The binder covers a mostly hydrophobic surface on a STAS/SEC14 domain-containing protein from Gammaproteobacteria, made of helices and an adjoining loop. All the structures and binding effects here are predicted by computation, and none is measured.

Target sequence: MQTLEGESMFTVKQVGDNRLEVHLIGSVNRSEMDTALDVLIRASETMEQGTMLYIVKDFAVPELPALVSEIAKIPALLRAMHSFERIAVVADEAWVRKVSEIKGALMPSLEIKAFTPAEVEIAEQWLDALPIAS

Starting binder, 74 residues: NKKEEAEEKFIEKMIKAAEKRQKKVRKLQEEEKKLKESGKGGEEELKKIKKAIPNEIMKYFDDSDPIIADYLNQ

A model of the two together, with the target as the first chain:
């Protein structure tokens, strides 16, 4: 098998003033985790009412060093989430979608909604539908 | 002080919960890989493993969600 499950990836890109696009594919290593999470935290510092399109594919539990690195950043990530109003999670596996919506319940000011890959355009429309009353 | 102590304790609890589940999931993933490489070794066994992996990951979130909720209320 070529790298068997293909390549792993965790990237964060700012694609608009208040939009991040995040891809998480496969089992992320420590370097990928550190880089992506730091980009996310830093990008959030300049956002107000931000939105995120979070694409998950072929999810696999990270190696332990990467997971420890992620956990160490969770306090900063929780603070960063206050800059966001909506996160659309696009995932091919139903259990991933279910977990994402359960996690949203932990942060009442943040709406998290899950979508299938076929629903990416609907997810983007939902993110674009934020009220701009002020 | 108090904020750094709460953060350190939170991280410690999360690592403990994660380590337990990460080891179980990695073993299941290795077992699944071996079954696929050996051919069609037991359709029923492969189906059990494919169900078990998400179940273990769900248990990690069951363990970690209360820890996160407690931290957010501090």
């Amino acid at each position: 098998m070529q790298t068997l499950e293909g390549e792993s990836m965790f990237t964060v890109k700012q694609v608009g003033d208040n939009r991040l696009e995040v891809h998480l594919i496969g089992s992320v290593n420590r370097s990928e985790m550190d880089t992506a999470l730091d980009v996310l935290i830093r990008a959030s510092e300049t956002m107000e009412q931000g939105t995120m399109l979070y694409i998950v594919k072929d999810f696999a539990v990270p190696e332990l060093p990467a997971l420890v690195s992620e956990i160490a950043k969770i306090p900063a990530l929780l603070r960063a989430m206050h800059s966001f109003e909506r996160i659309a999670v696009v995932a091919d596996e139903a259990w991933v979608r279910k977990v994402s919506e359960i996690k949203g319940a932990l942060m009442p000011s943040l709406e998290i909604k899950a979508f299938t890959p076929a629903e990416v355009e609907i997810a983007e429309q939902w993110l674009d539908a934020l009220p701009i009353a002020s | 002080n108090k904020k750094e102590e709460a953060e350190e304790k939170f991280i410690e609890k999360m690592i403990k919960a994660a380590e337990k589940r990460q080891k179980k999931v990695r073993k299941l993933q290795e077992e699944e890989k071996k079954l696929k490489e050996s051919g069609k070794g037991g359709e029923e066994e492969l189906k059990k493993i494919k169900k078990a992996i998400p179940n273990e990951i769900m248990k990690y979130f069951d363990d970690s969600d209360p820890i996160i909720a407690d931290y957010l209320n501090q």

Binder helix 1 runs along target Leu64, Ile71 and Pro75, while helix 2 covers target Trp95, Val99 and Leu106. Every mutation is in the binder, and each variant is built on and compared with the template, meaning the best design so far.

## Variant 1: positions 10 and 71

With phenylalanine 10 to tyrosine and tyrosine 71 to leucine, predicted binding is far weaker than the template's. In helix 1, Phe10 rests on target Ile74 and Pro75, whereas Tyr10 finds no stable contact. In helix 2, Leu71 keeps target Leu78 but loses Pro75. Uncovering that proline from both sides may be the cost, though neither mutation is isolated.

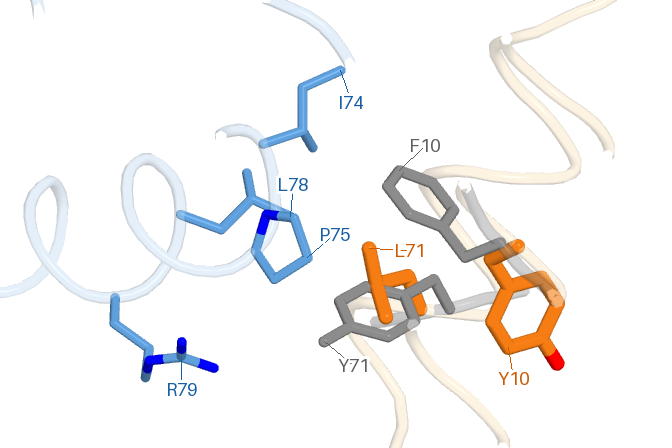
Tyrosine 71 to leucine and phenylalanine 10 to tyrosine, with old side chains in gray, new ones in orange, and target Ile74, Pro75, Leu78 and Arg79 in blue. Throughout, dashed lines are the polar contacts of just the one model drawn; only those that persist from model to model count as bonds in the text.

## Variant 2: position 18

Carrying alanine 18 to proline, the binder is predicted to bind much worse. Ala18 only grazes target Leu67 and Ile71, but with proline there is no reliable bound arrangement. Proline lacks the backbone NH needed for helical hydrogen bonding, so it probably distorts helix 1.

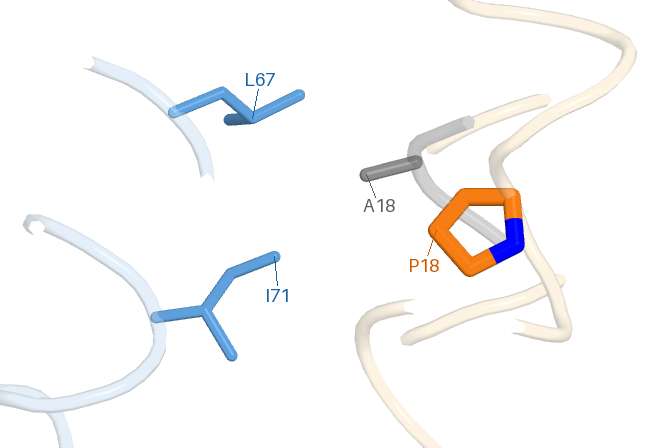
Alanine 18 to proline, beside target Leu67 and Ile71.

## Variant 3: positions 37 and 61

Changing glutamate 37 to tyrosine and phenylalanine 61 to methionine appears neutral for predicted binding, so the template stays. Neither residue at 37 has a lasting target contact. Met61 lies against target Val99 and Lys103 as Phe61 does, suggesting that a flexible hydrophobic chain can replace the ring.

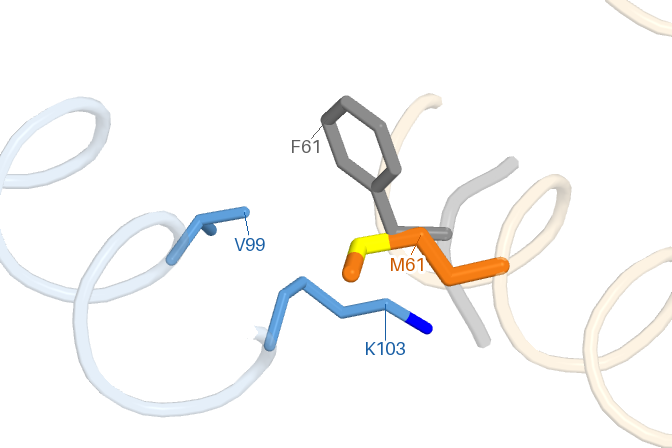
Phenylalanine 61 to methionine, beside target Val99 and Lys103.

## Variant 4: position 10

In this model, phenylalanine 10 to isoleucine leaves the binder about as good at binding, and is not adopted. Ile10 only brushes target Ile74 and Pro75, and binder Tyr71 loses Pro75. Binder Met14 now reaches target Ile74, which may partly make up for the missing ring.

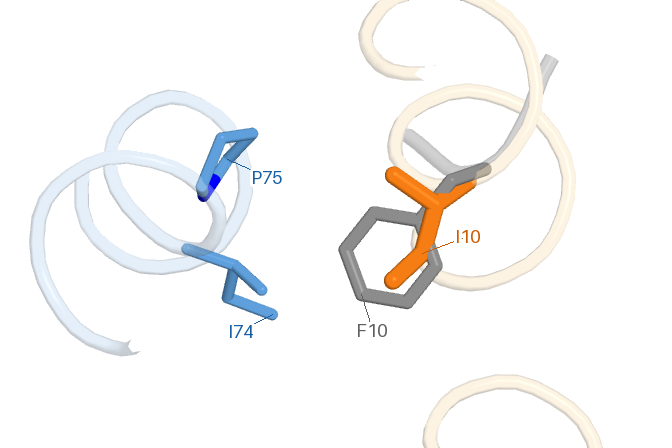
Phenylalanine 10 to isoleucine, beside target Ile74 and Pro75.

## Variant 5: positions 19 and 25

If glutamate 19 to lysine and valine 25 to isoleucine are introduced, predicted binding improves, and this becomes the template. Both helix 1 positions keep their partners, Lys19 on target Leu64 and Ile25 on target Val61. Binder Arg26 gains target Leu4 and Val61, and binder Gln29 gains target Ala60, although binder Ile57 loses Val61. A closer fit along the loop is plausible, but the credit belongs to the pair.

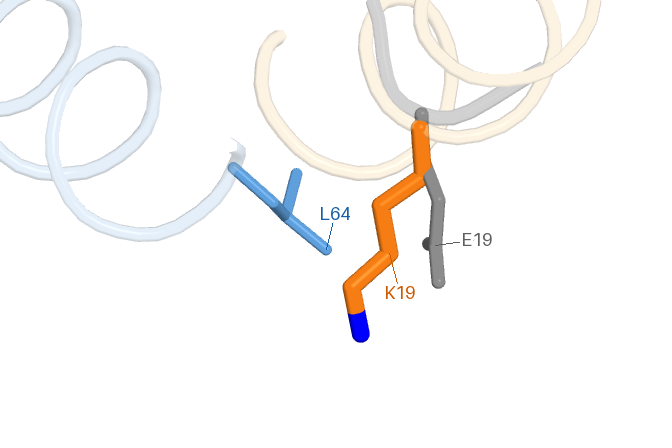
Glutamate 19 to lysine, beside target Leu64.

## Variant 6: position 29

The computed consequence of glutamine 29 to arginine is greatly weakened binding. Gln29 sits against target Leu4 and Ala60 and hydrogen-bonds to the backbone of target Val61, while Arg29 hardly reaches Ala60 or Val61. Further along helix 1, contacts with target Leu67 and Val68 disappear. The longer, charged side chain may fit the loop poorly and disturb the helix's seating.

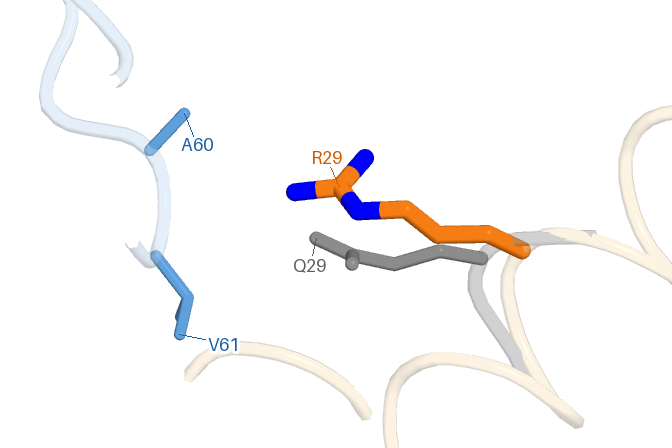
Glutamine 29 to arginine near target Ala60 and Val61, with the old binder superimposed on the new pose.

## Variant 7: position 10

Predicted binding strength for phenylalanine 10 to methionine is lower than the template's. Met10 touches target Ile74 and Pro75 just as Phe10 does, so the contacts do not explain the drop, especially since isoleucine is tolerated in the starting design with less contact.

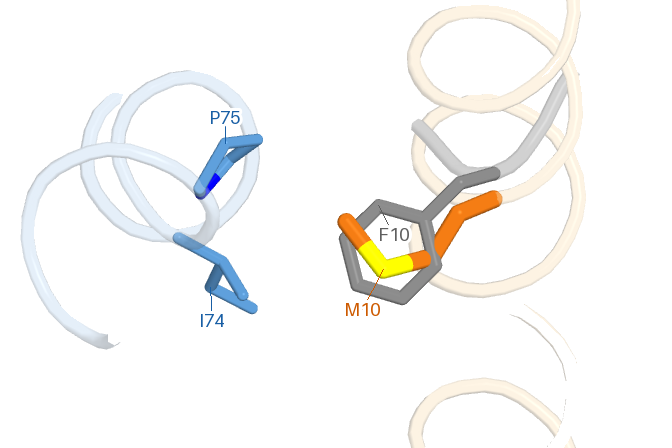
Phenylalanine 10 to methionine, beside target Ile74 and Pro75.

## Variant 8: positions 10 and 65

Carrying phenylalanine 10 to histidine and aspartate 65 to alanine, the binder is expected to bind far worse. No dependable pose emerges. Histidine brings polarity to the position facing target Ile74 and Pro75, and alanine cannot form the salt bridge that Asp65, in helix 2, makes with target Lys103. Either or both could be responsible.

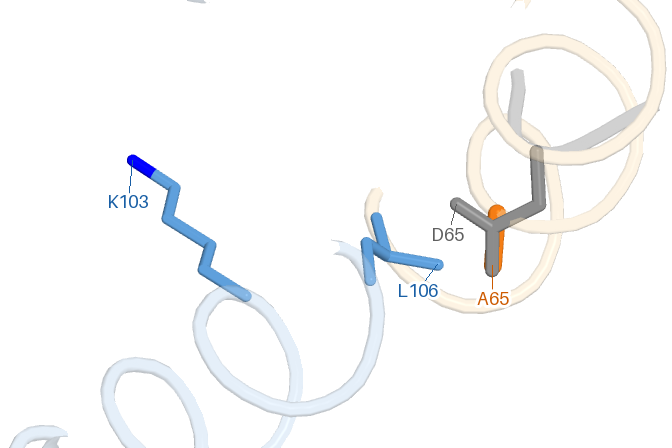
Aspartate 65 to alanine, beside target Lys103 and Leu106.

## Variant 9: positions 14 and 21

Together, methionine 14 to glutamine and arginine 21 to tyrosine appear to boost predicted binding, and both enter the template. Gln14 lies on target Ile71 as Met14 does, and neither residue at 21 holds a target contact. Elsewhere, binder Glu32 nears the like-charged target Glu93, and binder Lys33 loses a hydrogen bond to the backbone of target Thr3. These contacts do not account for the gain.

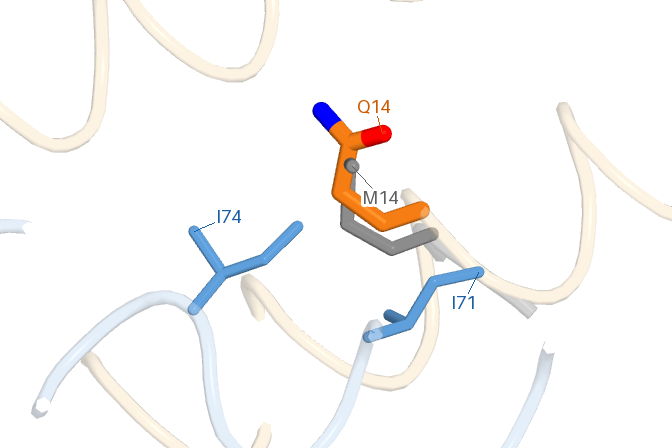
Methionine 14 to glutamine, beside target Ile71 and Ile74.

## Variant 10: position 26

In this model, arginine 26 to phenylalanine leaves the binder better at binding, making it the new template. Arg26 hydrogen-bonds to target Ser27 and the Val61 backbone, and forms a salt bridge with target Glu63. Phe26 gives these up but still lies across target Pro62 and Glu63. Binder Gln29 and Ile57 gain packing against target Val61, binder Asp65 gains target Leu106, and the like-charge pairing with target Glu93 goes. A ring may suit this loop because it covers proline well, while exposed polar bonds must compete with water.

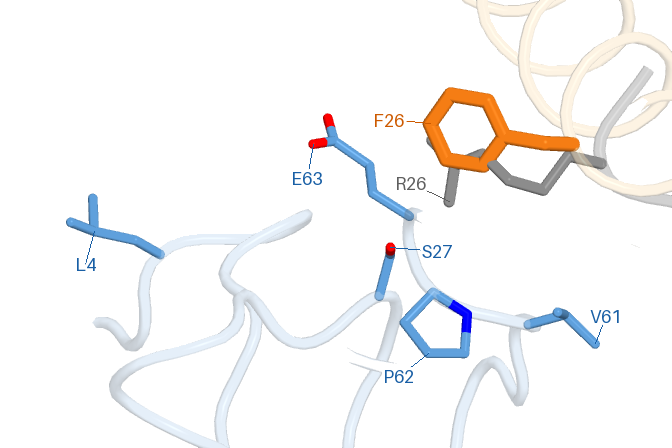
Arginine 26 to phenylalanine, with target Leu4, Ser27, Val61, Pro62 and Glu63.

## Variant 11: positions 29 and 47

If glutamine 29 to arginine and lysine 47 to alanine are introduced, the prediction is severely impaired binding. Arg29 keeps the hydrogen bond to the target Val61 backbone but loses packing against Ala60 and Val61, and binder Phe26 slips off target Pro62. Position 47, in helix 2, is off the interface with either residue, so arginine is the likelier cause.

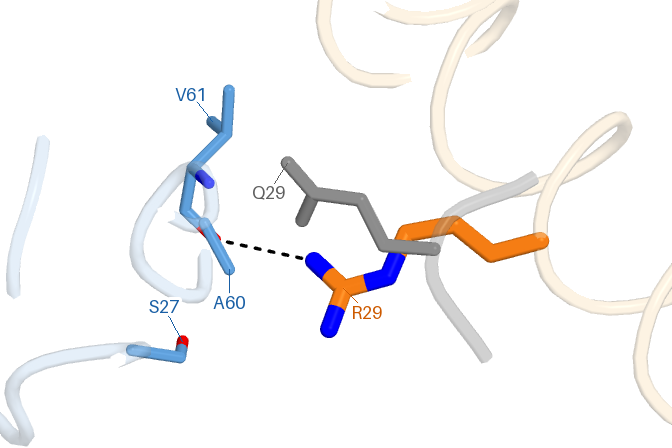
Glutamine 29 to arginine, with target Ser27, Ala60 and Val61.

## Variant 12: positions 14 and 18

The modelled consequence of glutamine 14 to leucine with alanine 18 to glutamate is much weaker binding. Leu14 adds target Ile74 to its Ile71 contact, while position 18 moves from target Leu67 to Ile71. Binder Lys19 loses target Leu64, and binder Gln22 loses target Leu67 and its hydrogen bond to the Pro62 backbone. A larger, charged residue at 18 may pry helix 1 off this hydrophobic strip, though leucine could contribute.

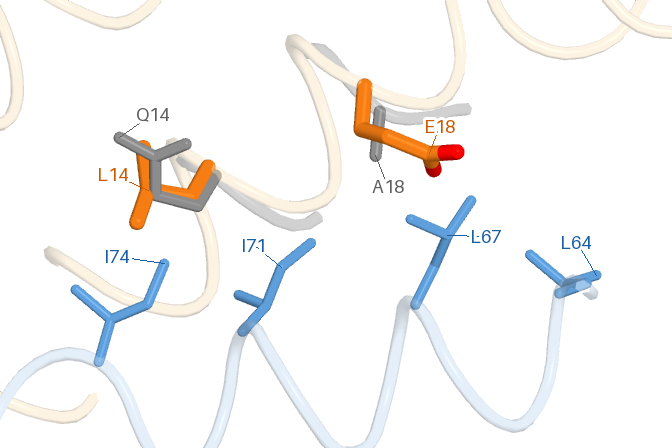
Alanine 18 to glutamate and glutamine 14 to leucine, with target Leu64, Leu67, Ile71 and Ile74.

## Variant 13: positions 26 and 65

Computed binding strength for phenylalanine 26 to isoleucine with aspartate 65 to glutamate falls far below the template's. Ile26 does not hold on to target Pro62 or Glu63. Glu65 still touches target Leu106 but loses the salt bridge to Lys103 despite keeping its charge. Shape and length seem to matter, though the two effects cannot be separated.

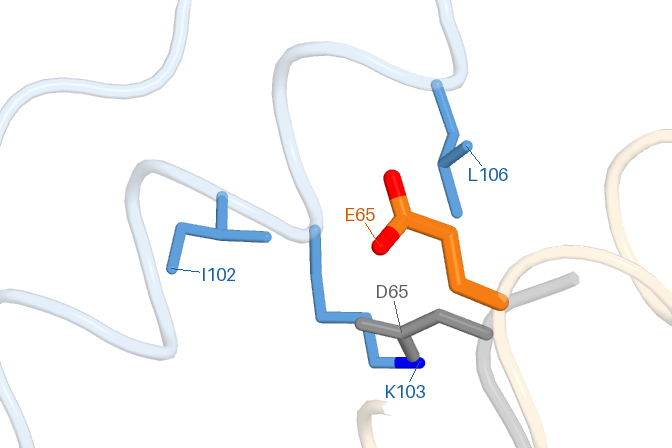
Aspartate 65 to glutamate, with target Ile102, Lys103 and Leu106.

## Variant 14: position 29

Carrying glutamine 29 to arginine alone, the binder is predicted to bind far worse. The hydrogen bond to the target Val61 backbone survives, but packing against Ala60 and Val61 does not. Binder Ile11 also loses target Pro75, and binder Gln22 loses target Leu67. Arginine thus suffices for a large drop without the mutation at 47, probably because it lacks glutamine's close fit.

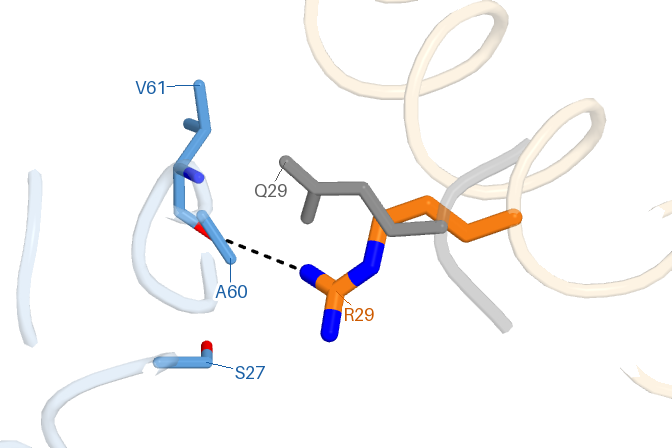
Glutamine 29 to arginine, near target Ser27, Ala60 and Val61.

## Variant 15: positions 54 and 61

Combining proline 54 to isoleucine with phenylalanine 61 to tyrosine appears to compromise predicted binding badly. The binder docks differently, with position 54 moving from target Trp95 to Leu64. Position 61 leaves target Val99 and Lys103 for Leu67 and Ile71, and hydrogen-bonds to target Glu70. Losing proline's rigidity or adding a hydroxyl at a hydrophobic contact could each unsettle the original arrangement.

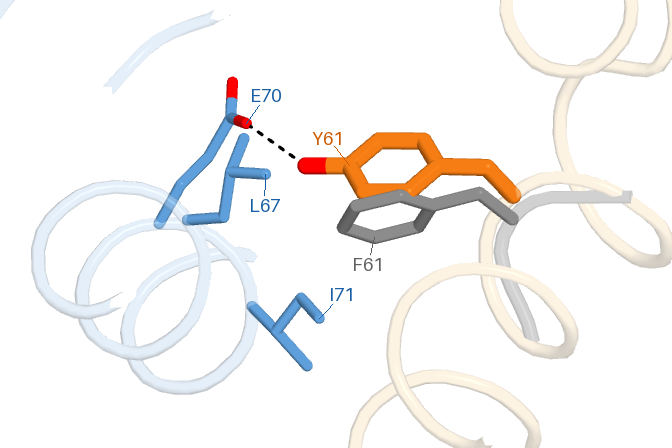
Phenylalanine 61 to tyrosine with target Leu67, Glu70 and Ile71, the old binder superimposed on the new pose.

## Variant 16: positions 54 and 57

In this model, proline 54 to isoleucine with isoleucine 57 to alanine leaves the binder much worse at binding. Both positions still touch target Trp95, but Ala57 cannot reach target Phe59 and Val61. Other binder residues lose target Pro62, Leu78 and Leu106. Alanine probably underfills this hydrophobic cluster, although Ile54 appears in both of these weak variants and may share the blame.

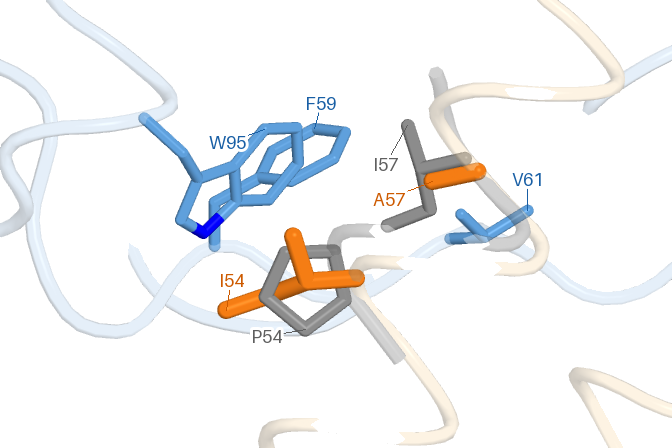
Isoleucine 57 to alanine and proline 54 to isoleucine, with target Phe59, Val61 and Trp95.

## Variant 17: positions 26 and 29

If phenylalanine 26 to lysine and glutamine 29 to asparagine are introduced, predicted binding is strongly impaired. Neither new residue keeps a stable contact with the target loop from Ala60 to Glu63, and binder Gln22 loses its hydrogen bond to the Pro62 backbone. Lysine lacks the flat ring and asparagine is one carbon shorter than glutamine, so together they plausibly release the loop.

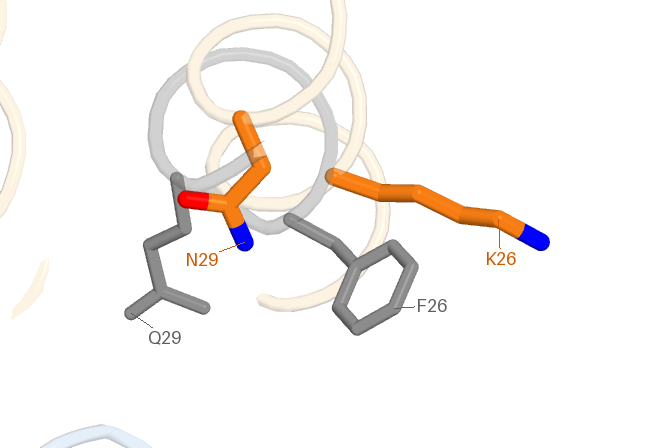
Phenylalanine 26 to lysine and glutamine 29 to asparagine, with the old binder superimposed on the new pose and no target residue close enough to draw.

## What this target wants

The best design is variant 10, which carries Gln14, Lys19, Tyr21, Ile25 and Phe26. It has a confidently modelled interface and is predicted to bind far better than the starting binder.

Final sequence: NKKEEAEEKFIEKQIKAAKKYQKKIFKLQEEEKKLKESGKGGEEELKKIKKAIPNEIMKYFDDSDPIIADYLNQ

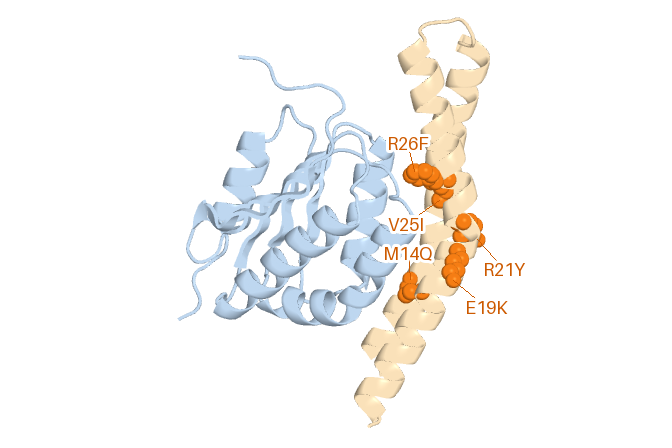
The whole final complex, with the target in pale blue, the binder in pale orange, and side chains that differ from the start as orange spheres.

At the target loop from Ala60 to Glu63, the predictions favor a close fit: binder Phe26 over the proline, Ile25 against the valine, and Gln22 and Gln29 bonding to the backbone. Along the target helix, they favor a small residue at binder position 18 and hydrophobic cover for target Pro75 from binder Phe10, Ile11 and Tyr71, with binder Glu7 pairing with target Arg79.

On helix 2, the favored design keeps Pro54 and Ile57 against target Trp95, phenylalanine at 61 against target Val99 (methionine seems tolerated), and Asp65 paired with target Lys103. Binder Ile68 and Leu72 cover target Leu78.

The clearest things to avoid are arginine at 29 and proline at 18, followed by methionine at 10. Tested only in pairs, but also disfavored, are polar rings at 10, glutamate at 18, isoleucine or lysine at 26, asparagine at 29, isoleucine at 54, alanine at 57, tyrosine at 61, leucine at 71, and either tested replacement for Asp65.